The target is the FtsK domain of EccC3, an ESX-3 secretion protein of Mycobacterium tuberculosis: GEPLMFDLKDEAEGGMGPHGLMIGMTGSGKSQTLMSILLSLLTTHSAERLIVIYADFKGEAGADSFRDFPQVVAVISNMAEKKSLADRFADTLRGEVARREMLLREAGRKVQGSAFNSVLEYENAIAAGHSLPPIPTLFVVADEFTLMLADHPEYAELFDYVARKGRSFRIHILFASQTLDVGKIKDIDKNTAYRIGLKVASPSVSR

The starting design is a 75-residue minibinder: GLVQILIRNAKGLLEEMKDHPKVAKKLKKLIKEFEKAQKMVDKGEEDTDEYNEGMAKLNKAAIKILKEINKIRAQ

Co-folded model of the target and the binder:
């Protein structure tokens, strides 16, 4: 099938949705498209504006080349091989979500007497002169996520929660898969947090 | 696109580093490697082996350039 278009520039500057889906069969250039997207983001964003978690269920992508960049806070590969690596990915994501929840609660209590509901409100307080540390956008690459959820169904609620909170917490997940499993997609769609159909900044490789 | 921003930044930095010939030579070599890979991508049809090989080479060159820029700017 043909790849979906994803416009990362519009998303980074207030564009389409908080999450993306990339579908590409073996040999379609999916891995190179993921690398191109990451390189574009790393080139245009400092670590104060962007942090990256790269999770690769099968471990065959060249993700190790990104470990040295200051924006890349975790690279977790070969989760199919060891449950402890899948648990580490889930724990990393939970920790970042919890940290953002705490920051929004604490800053909101100080500024307005109640938790902020979003990073946008937090940023508005910075613009109004409040001294608050910046909250970078979190970009998560979840390669072969349908296989991960099949192998670890206990994480479905975590991903559902993160997907629902993505815009509010400035968390963007790029789900990448070789195939579309209609049954698994329908279960995720019932929670209304996942959207299919993104434009690719490099359209020739996202099929 | 955004990859073009990287190469513009690299060429600008190359001009600034004219008084540091070893650094300038390394950065110039990496820029040439990138441009060669870009031509390979431009020739290829989407989803062909030539296009995918070109994209792999382009990404490798881009990683090297970005790492070199970060190294120069950290000094």
């Amino acid at each position: 099938g043909e790849p979906l278009m994803f416009d990362l520039k519009d998303e980074a500057e207030g564009g389409m949705g908080p999450h993306g889906l990339m579908i590409g069969m073996t040999g379609s250039g999916k891995s190179q498209t993921l690398m191109s997207i990451l390189l574009s983001l790393l080139t245009t964003h400092s670590a104060e504006r962007l942090i990256v978690i790269y999770a690769d269920f099968k471990g065959e992508a060249g993700a190790d080349s990104f470990r040295d960049f200051p924006q890349v806070v975790a690279v977790i590969s070969n989760m199919a091989e060891k449950k402890s690596l899948a648990d580490r990915f889930a724990d990393t994501l939970r920790g970042e979500v919890a940290r953002r929840e705490m920051l929004l609660r604490e800053a909101g209590r100080k500024v307005q007497g109640s938790a902020f509901n979003s990073v946008l409100e937090y940023e508005n307080a910075i613009a109004a002169g409040h001294s608050l540390p910046p909250i970078p956008t979190l970009f998560v690459v979840a390669d072969e996520f349908t296989l991960m959820l099949a192998d670890h169904p206990e994480y479905a609620e975590l991903f559902d929660y993160v997907a629902r909170k993505g815009r509010s917490f400035r968390i963007h997940i790029l789900f990448a898969s070789q195939t579309l499993d209609v049954g698994k997609i329908k279960d995720i769609d019932k929670n209304t947090a996942y959207r299919i159909g993104l434009k690719v900044a490099s359209p020739s490789v996202s099929r | 696109g955004l990859v073009q921003i990287l190469i513009r930044n690299a060429k600008g930095l190359l001009e600034e580093m004219k008084d540091h010939p070893k650094v300038a030579k390394k950065l110039k070599k990496l820029i040439k490697e990138f441009e060669k890979a870009q031509k390979m991508v431009d020739k290829g049809e989407e989803d062909t082996d030539e296009y995918n090989e070109g994209m792999a080479k382009l990404n490798k060159a881009a990683i090297k350039i970005l790492k070199e820029i970060n190294k120069i700017r950290a000094q």

The site centres on a target helix that presents polar Gln32 and Ser36 near one end, then continues through Leu39, Leu42 and Thr43, with Phe66 and Phe69 alongside. The binder's third helix supplies most of the contact, placing Asn59 at the polar end and Ile63 and Leu66 on the hydrophobic patch, while its first helix adds Leu2 and Leu6. Every structure here is predicted, and every effect is computed from the modelled interface rather than measured. Each variant is built on the template, meaning the best design so far.

We begin with leucine 6 to glutamine and glutamate 46 to histidine. Leu6 rests on target Thr43, while Glu46 sits in a loop with no steady partner. If these mutations are made, the binder is predicted to bind far better, and the variant becomes the template. The pose shifts: Gln6 hydrogen-bonds to target Ser36, binder Asn9 and Leu13 take over Thr43, and binder Asn52 reaches target Gln32. His46 stays out of contact, so the amide pairing with a hydroxyl is the likelier cause, though the two mutations are not separated here.

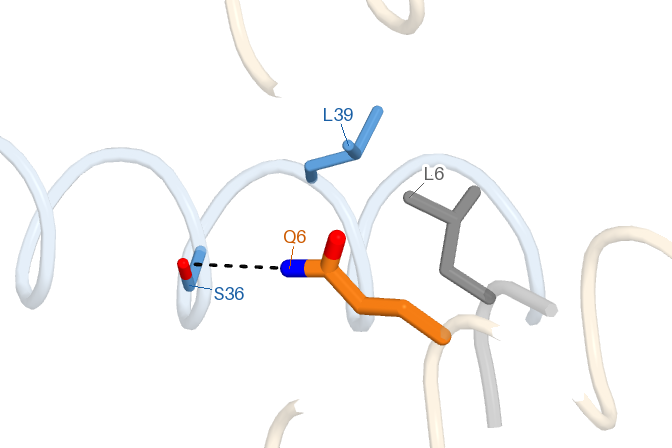
Leucine 6 to glutamine near target Ser36 and Leu39, with the old binder laid onto the new pose, the old side chain gray, the new one orange and target residues blue. Throughout, dashed lines are the polar contacts of just the one model drawn; some don't hold up in repeat predictions, and the text doesn't count them.

Next is glutamine 6 to isoleucine, replacing the side chain bonded to target Ser36. Under this mutation, predicted affinity moves downward, and Gln6 stays. Ile6 lies against target Leu39 and Thr43, and the binder shifts, giving up the contacts of its Asn9, Leu13 and Asn52. This suggests that the glutamine helps set the register of the whole interface.

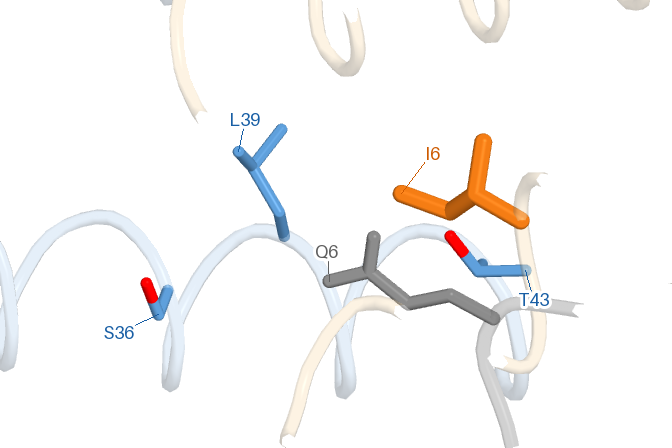
Glutamine 6 to isoleucine, with target Ser36, Leu39 and Thr43.

Isoleucine 5 to proline comes paired with alanine 62 to glycine. Ile5 grazes target Phe6 and Ser40, and Ala62 rests on target Leu39. For this variant, the modelled interface binds worse, and the template stands. Pro5 meets target Ser40, Thr43 and Thr44 in a shifted pose that again disengages binder Asn9, Leu13 and Asn52. Both proline and glycine can destabilize a helix, so either could be responsible.

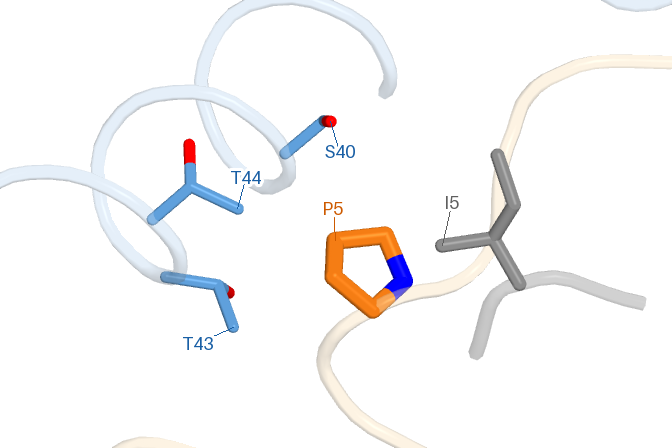
Isoleucine 5 to proline, with the old binder laid onto the new pose beside target Ser40, Thr43 and Thr44.

Alanine 56 to glutamate changes a third-helix residue that only brushes target Gln32 and Met35. Introducing it raises the predicted affinity, and Glu56 joins the template. The longer side chain lies against Met35, and its methylenes may supply packing that alanine is too short to offer.

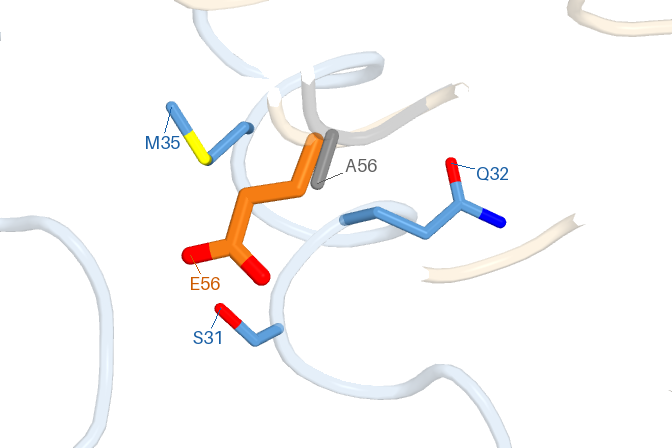
Alanine 56 to glutamate, with target Ser31, Gln32 and Met35.

Now alanine 62 to glycine appears alone, removing the methyl group on target Leu39. With it, the binder is expected to bind more avidly, and Gly62 is carried forward. Glycine hardly meets Leu39, but binder Ile63 now does. Binder Gln6 regains a hydrogen bond to target Ser36, and binder Asn59 trades its bond to Ser36 for one to target Gln32. The smaller residue probably lets its neighbours settle in, which makes proline the likelier cause of the earlier loss.

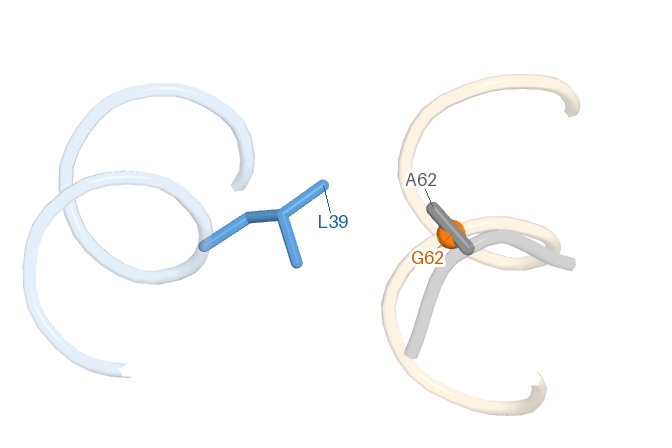
Alanine 62 to glycine, with target Leu39.

Another variant combines aspartate 47 to valine with lysine 60 to phenylalanine. Asp47, in a loop, skims target Lys199 through Ala201, and Lys60 leans on target Met35. The pair is expected to leave the complex about as strong as before, and is not kept. Val47 makes a backbone hydrogen bond with Ala201 and Phe60 contacts target Ser65, but binder Glu56 leaves Met35 and binder Asn59 loses a bond to target Gln32. Gains and losses may simply cancel.

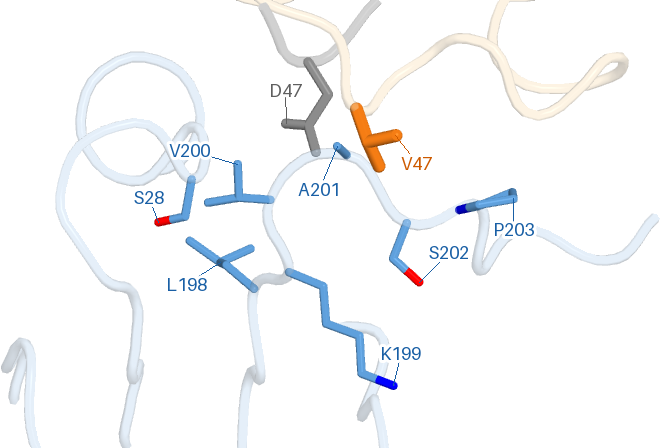
Aspartate 47 to valine, with target Ser28 and Leu198 through Pro203.

Lysine 67 to methionine alters a residue that lies on target Phe69 and hydrogen-bonds to the backbone of target Ser65 and Arg67. If this mutation is made, predicted binding is worse, so Lys67 remains. Methionine preserves the contact with Phe69 but cannot donate hydrogen bonds, which suggests that the lysine's amino group matters here.

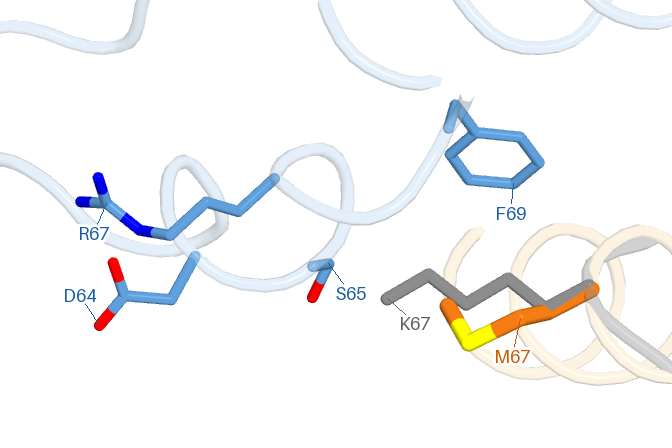
Lysine 67 to methionine, with target Asp64, Ser65, Arg67 and Phe69.

Then come histidine 46 to tyrosine and asparagine 59 to glutamine. His46 has no steady partner, whereas Asn59 bonds to both the side chain and backbone of target Gln32 and touches target Met35 and Ser36. Under these mutations, computed affinity moves sharply downward, and neither is retained. Gln59 still bonds to Gln32, but its backbone partner becomes Ser36, and binder Gln6 and Ile63 come off target Leu39. Tyr46 gains a backbone hydrogen bond to target Lys199. The extra methylene at 59 plausibly disturbs a close fit, although the tyrosine cannot be ruled out.

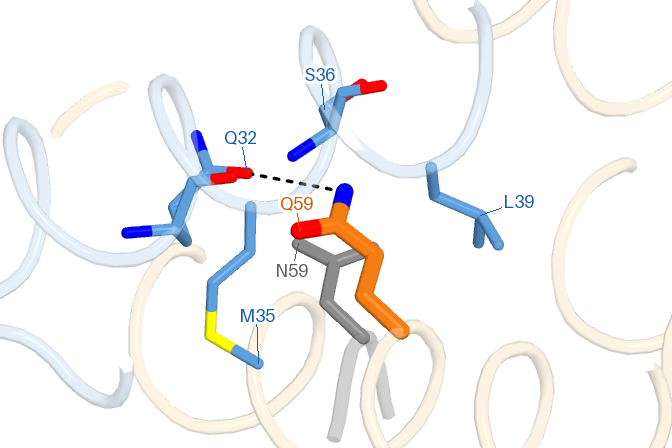
Asparagine 59 to glutamine, with target Gln32, Met35, Ser36 and Leu39.

Glutamate 56 to serine shortens a side chain that, in the current template, touches target Met35 and hydrogen-bonds to target Ser31. For this variant, the interface is predicted to bind much the same, and Glu56 stays. Serine scarcely reaches target Gln32 and Met35, so the glutamate's contacts seem dispensable in this setting, perhaps offset by binder Asp47 engaging target Lys199.

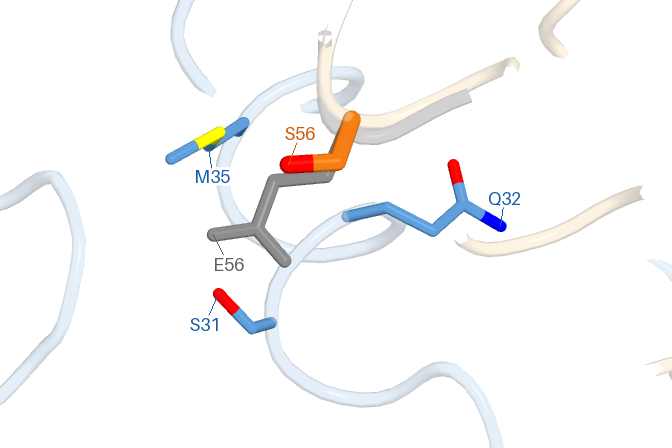
Glutamate 56 to serine, with target Ser31, Gln32 and Met35.

Isoleucine 5 to threonine is tried with methionine 55 to histidine. Ile5 now brushes target Met5 and Ser40, and Met55 lies against target Gln32. Introducing both lowers the modelled affinity, leaving the template in place. Thr5 remains peripheral and His55 adds a hydrogen bond to Gln32, yet binder Gln6 loses its bonds to target Ser36. That loss may explain the decline, but it cannot be assigned to either mutation.

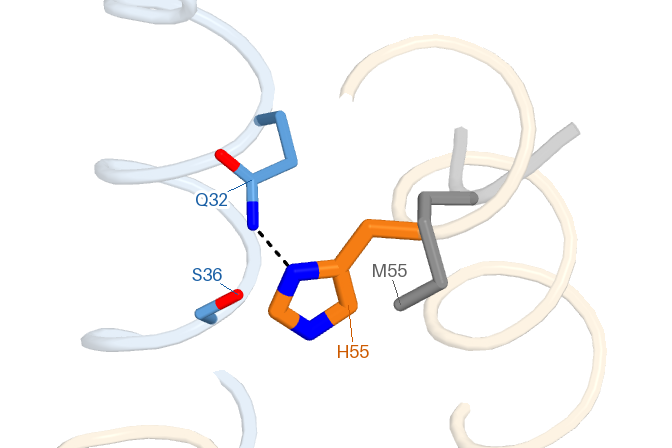
Methionine 55 to histidine, with target Gln32 and Ser36.

Isoleucine 5 to lysine puts a charge at the same position, on the fringe of target Met5 and Ser40. With it, the binder is predicted to bind about as before, and Ile5 is retained. Lys5 forms a salt bridge with target Asp10, while binder Asn59 loses a bond to target Gln32 and binder Ile63 leaves target Leu39. An ion pair at the rim, competing with water, may only just repay those central losses.

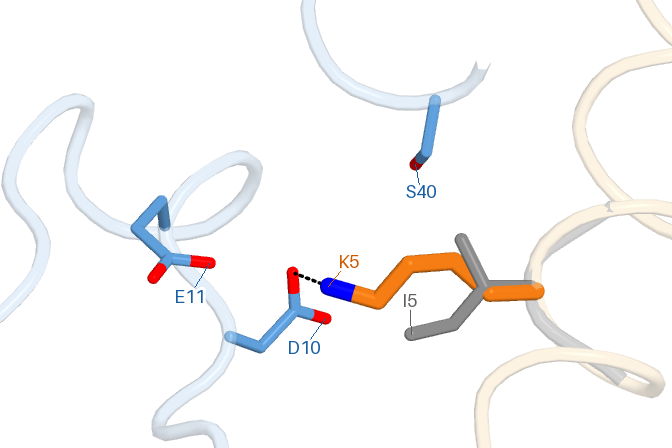
Isoleucine 5 to lysine, with the old binder laid onto the new pose beside target Asp10, Glu11 and Ser40.

Histidine 46 to aspartate and glutamate 56 to alanine follow, changing the unengaged loop residue and the partner of target Ser31 and Met35. Together they are expected to leave the strength of the complex essentially unchanged, and the template holds. Asp46 forms a salt bridge with target Arg207, and Ala56 makes only glancing contact. The bridge might compensate, or, as the serine suggests, position 56 may now matter little.

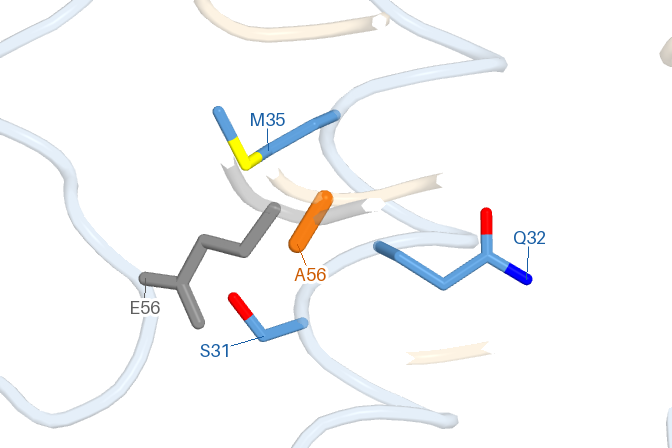
Glutamate 56 to alanine, with target Ser31, Gln32 and Met35.

In the first helix, isoleucine 5 to leucine accompanies arginine 8 to isoleucine. Ile5 lightly meets target Met5 and Ser40, and Arg8 has no lasting contact. For this variant, the computed interface binds worse, and both are dropped. Leu5 settles on target Pro3 and Phe6, while Ile8 finds no partner. The contacts do not explain the decline.

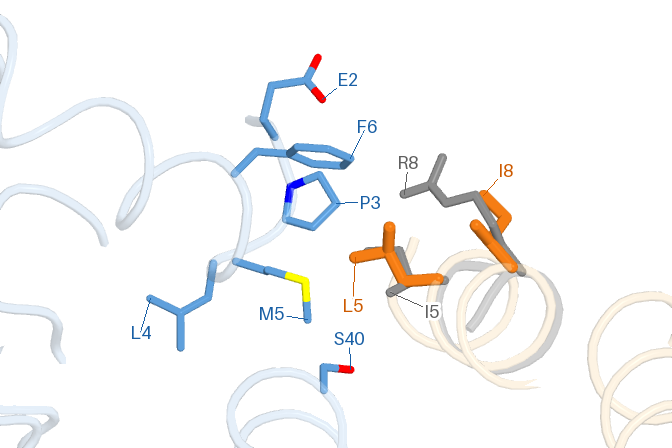
Isoleucine 5 to leucine and arginine 8 to isoleucine, with target Glu2 through Phe6 and Ser40.

In the third helix, methionine 55 to serine and glutamate 56 to phenylalanine replace the neighbours that cover target Gln32, Ser31 and Met35. Introducing them greatly lowers predicted affinity, and the template is unchanged. The binder can no longer be placed reliably, so new contacts cannot be read. Lost methionine packing and a bulky ring near polar residues are both possible causes.

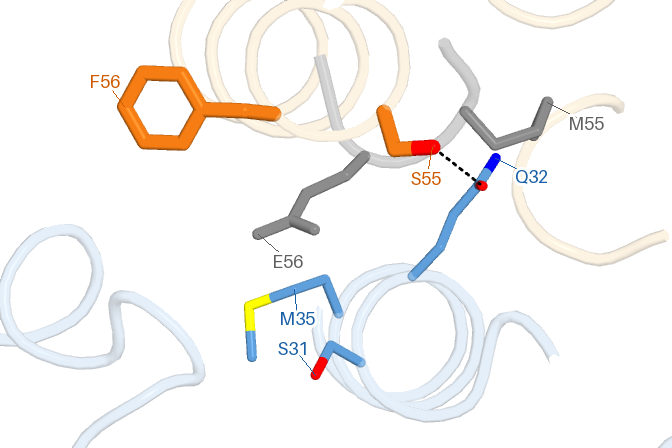
Methionine 55 to serine and glutamate 56 to phenylalanine, with target Ser31, Gln32 and Met35.

Glutamine 6 to leucine is combined with asparagine 52 to histidine. Gln6 bonds to the side chain and backbone of target Ser36, while Asn52 touches target Gly29 and bonds to target Gln32. With this pair, the binder is predicted to bind less avidly, so both amides stay. Leu6 moves to target Leu39 and Thr43, His52 bonds to the backbone of target Gly27, and the shifted pose takes binder Asn9 and Leu13 off Thr43. The resemblance to the Ile6 variant points to position 6, though the histidine may contribute.

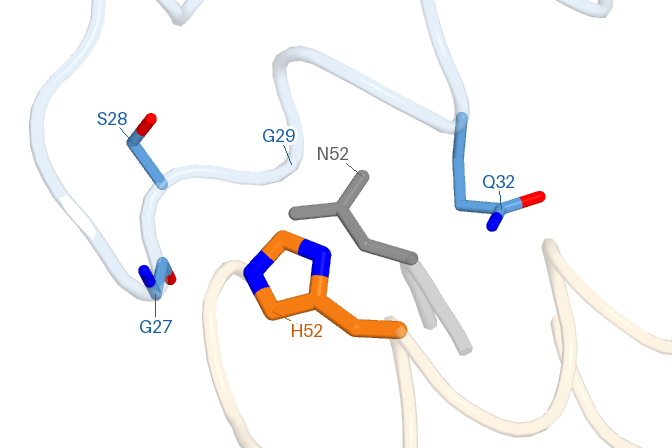
Asparagine 52 to histidine, with target Gly27, Ser28, Gly29 and Gln32.

Leucine 2 to glutamine changes the residue resting on target Ile37. This mutation is expected to weaken the complex severely, and Leu2 is kept. No dependable pose emerges. A hydrophobic contact may be needed to hold down the start of the first helix, even though this leucine's partners differ among variants.

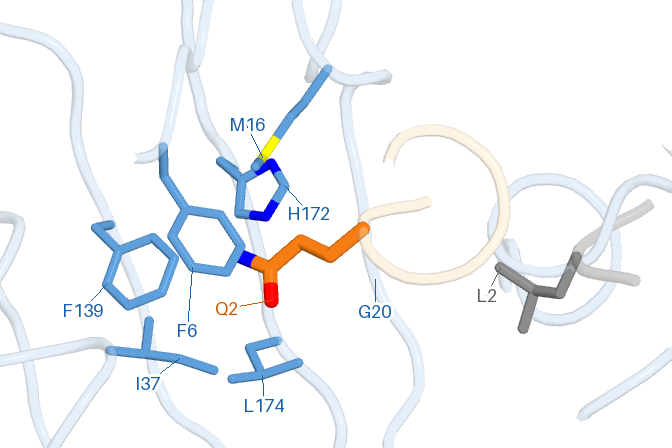
Leucine 2 to glutamine, with the old binder laid onto the new pose among target residues including Phe6, Ile37 and Phe139.

Leucine 66 to glycine removes the side chain that sits among target Leu42, Thr43 and Phe69. If it is made, the binder is predicted to bind far worse, and the template keeps Leu66. Again the pose is too uncertain to interpret. Glycine probably leaves the hydrophobic patch uncovered and may also loosen the helix.

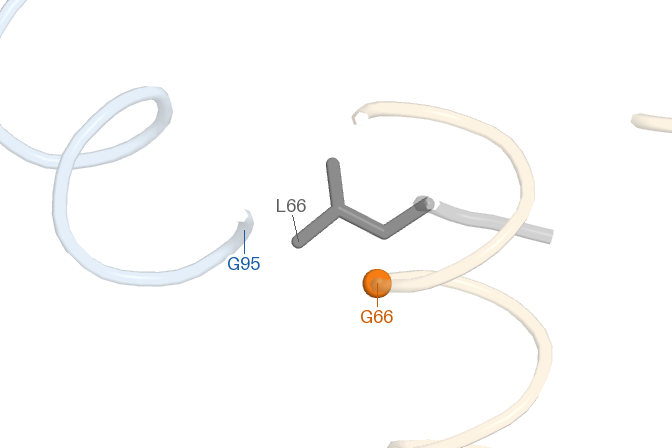
Leucine 66 to glycine, with the old binder laid onto the new pose and target Gly95 drawn.

The best design is therefore the template carrying Gln6, His46, Glu56 and Gly62, predicted to bind far better than the start and with a confidently modelled interface: GLVQIQIRNAKGLLEEMKDHPKVAKKLKKLIKEFEKAQKMVDKGEHDTDEYNEGMEKLNKAGIKILKEINKIRAQ

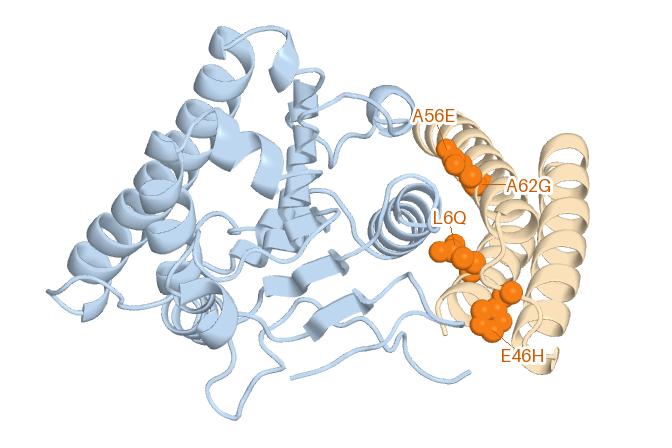
The whole final complex, with the target pale blue, the binder pale orange and the side chains that differ from the start as orange spheres.

The predictions favor a binder that matches both ends of the target helix. At the polar end, they favor amides of suitable length: binder Gln6 on target Ser36, and binder Asn52 and Asn59 on target Gln32, with binder Met55 alongside. The evidence is most direct for Gln6, since the others change only in pairs. At the hydrophobic end, they favor binder Ile63 and especially Leu66 over target Leu39, Leu42 and Phe69, with glycine at binder position 62 and Lys67 bonding to the target backbone. The binder's first helix does best with Leu2 retained and with Asn9 and Leu13 seated on target Thr43.

Binder positions 46 and 56 accept several side chains, and variants with added salt bridges at the rim bring no net predicted gain. The predictions disfavor a hydrophobic residue at binder position 6, a polar one at 2, and loss of the side chain at 66 or the amino group at 67. Less directly, they also argue against proline in the first helix and a longer amide at 59.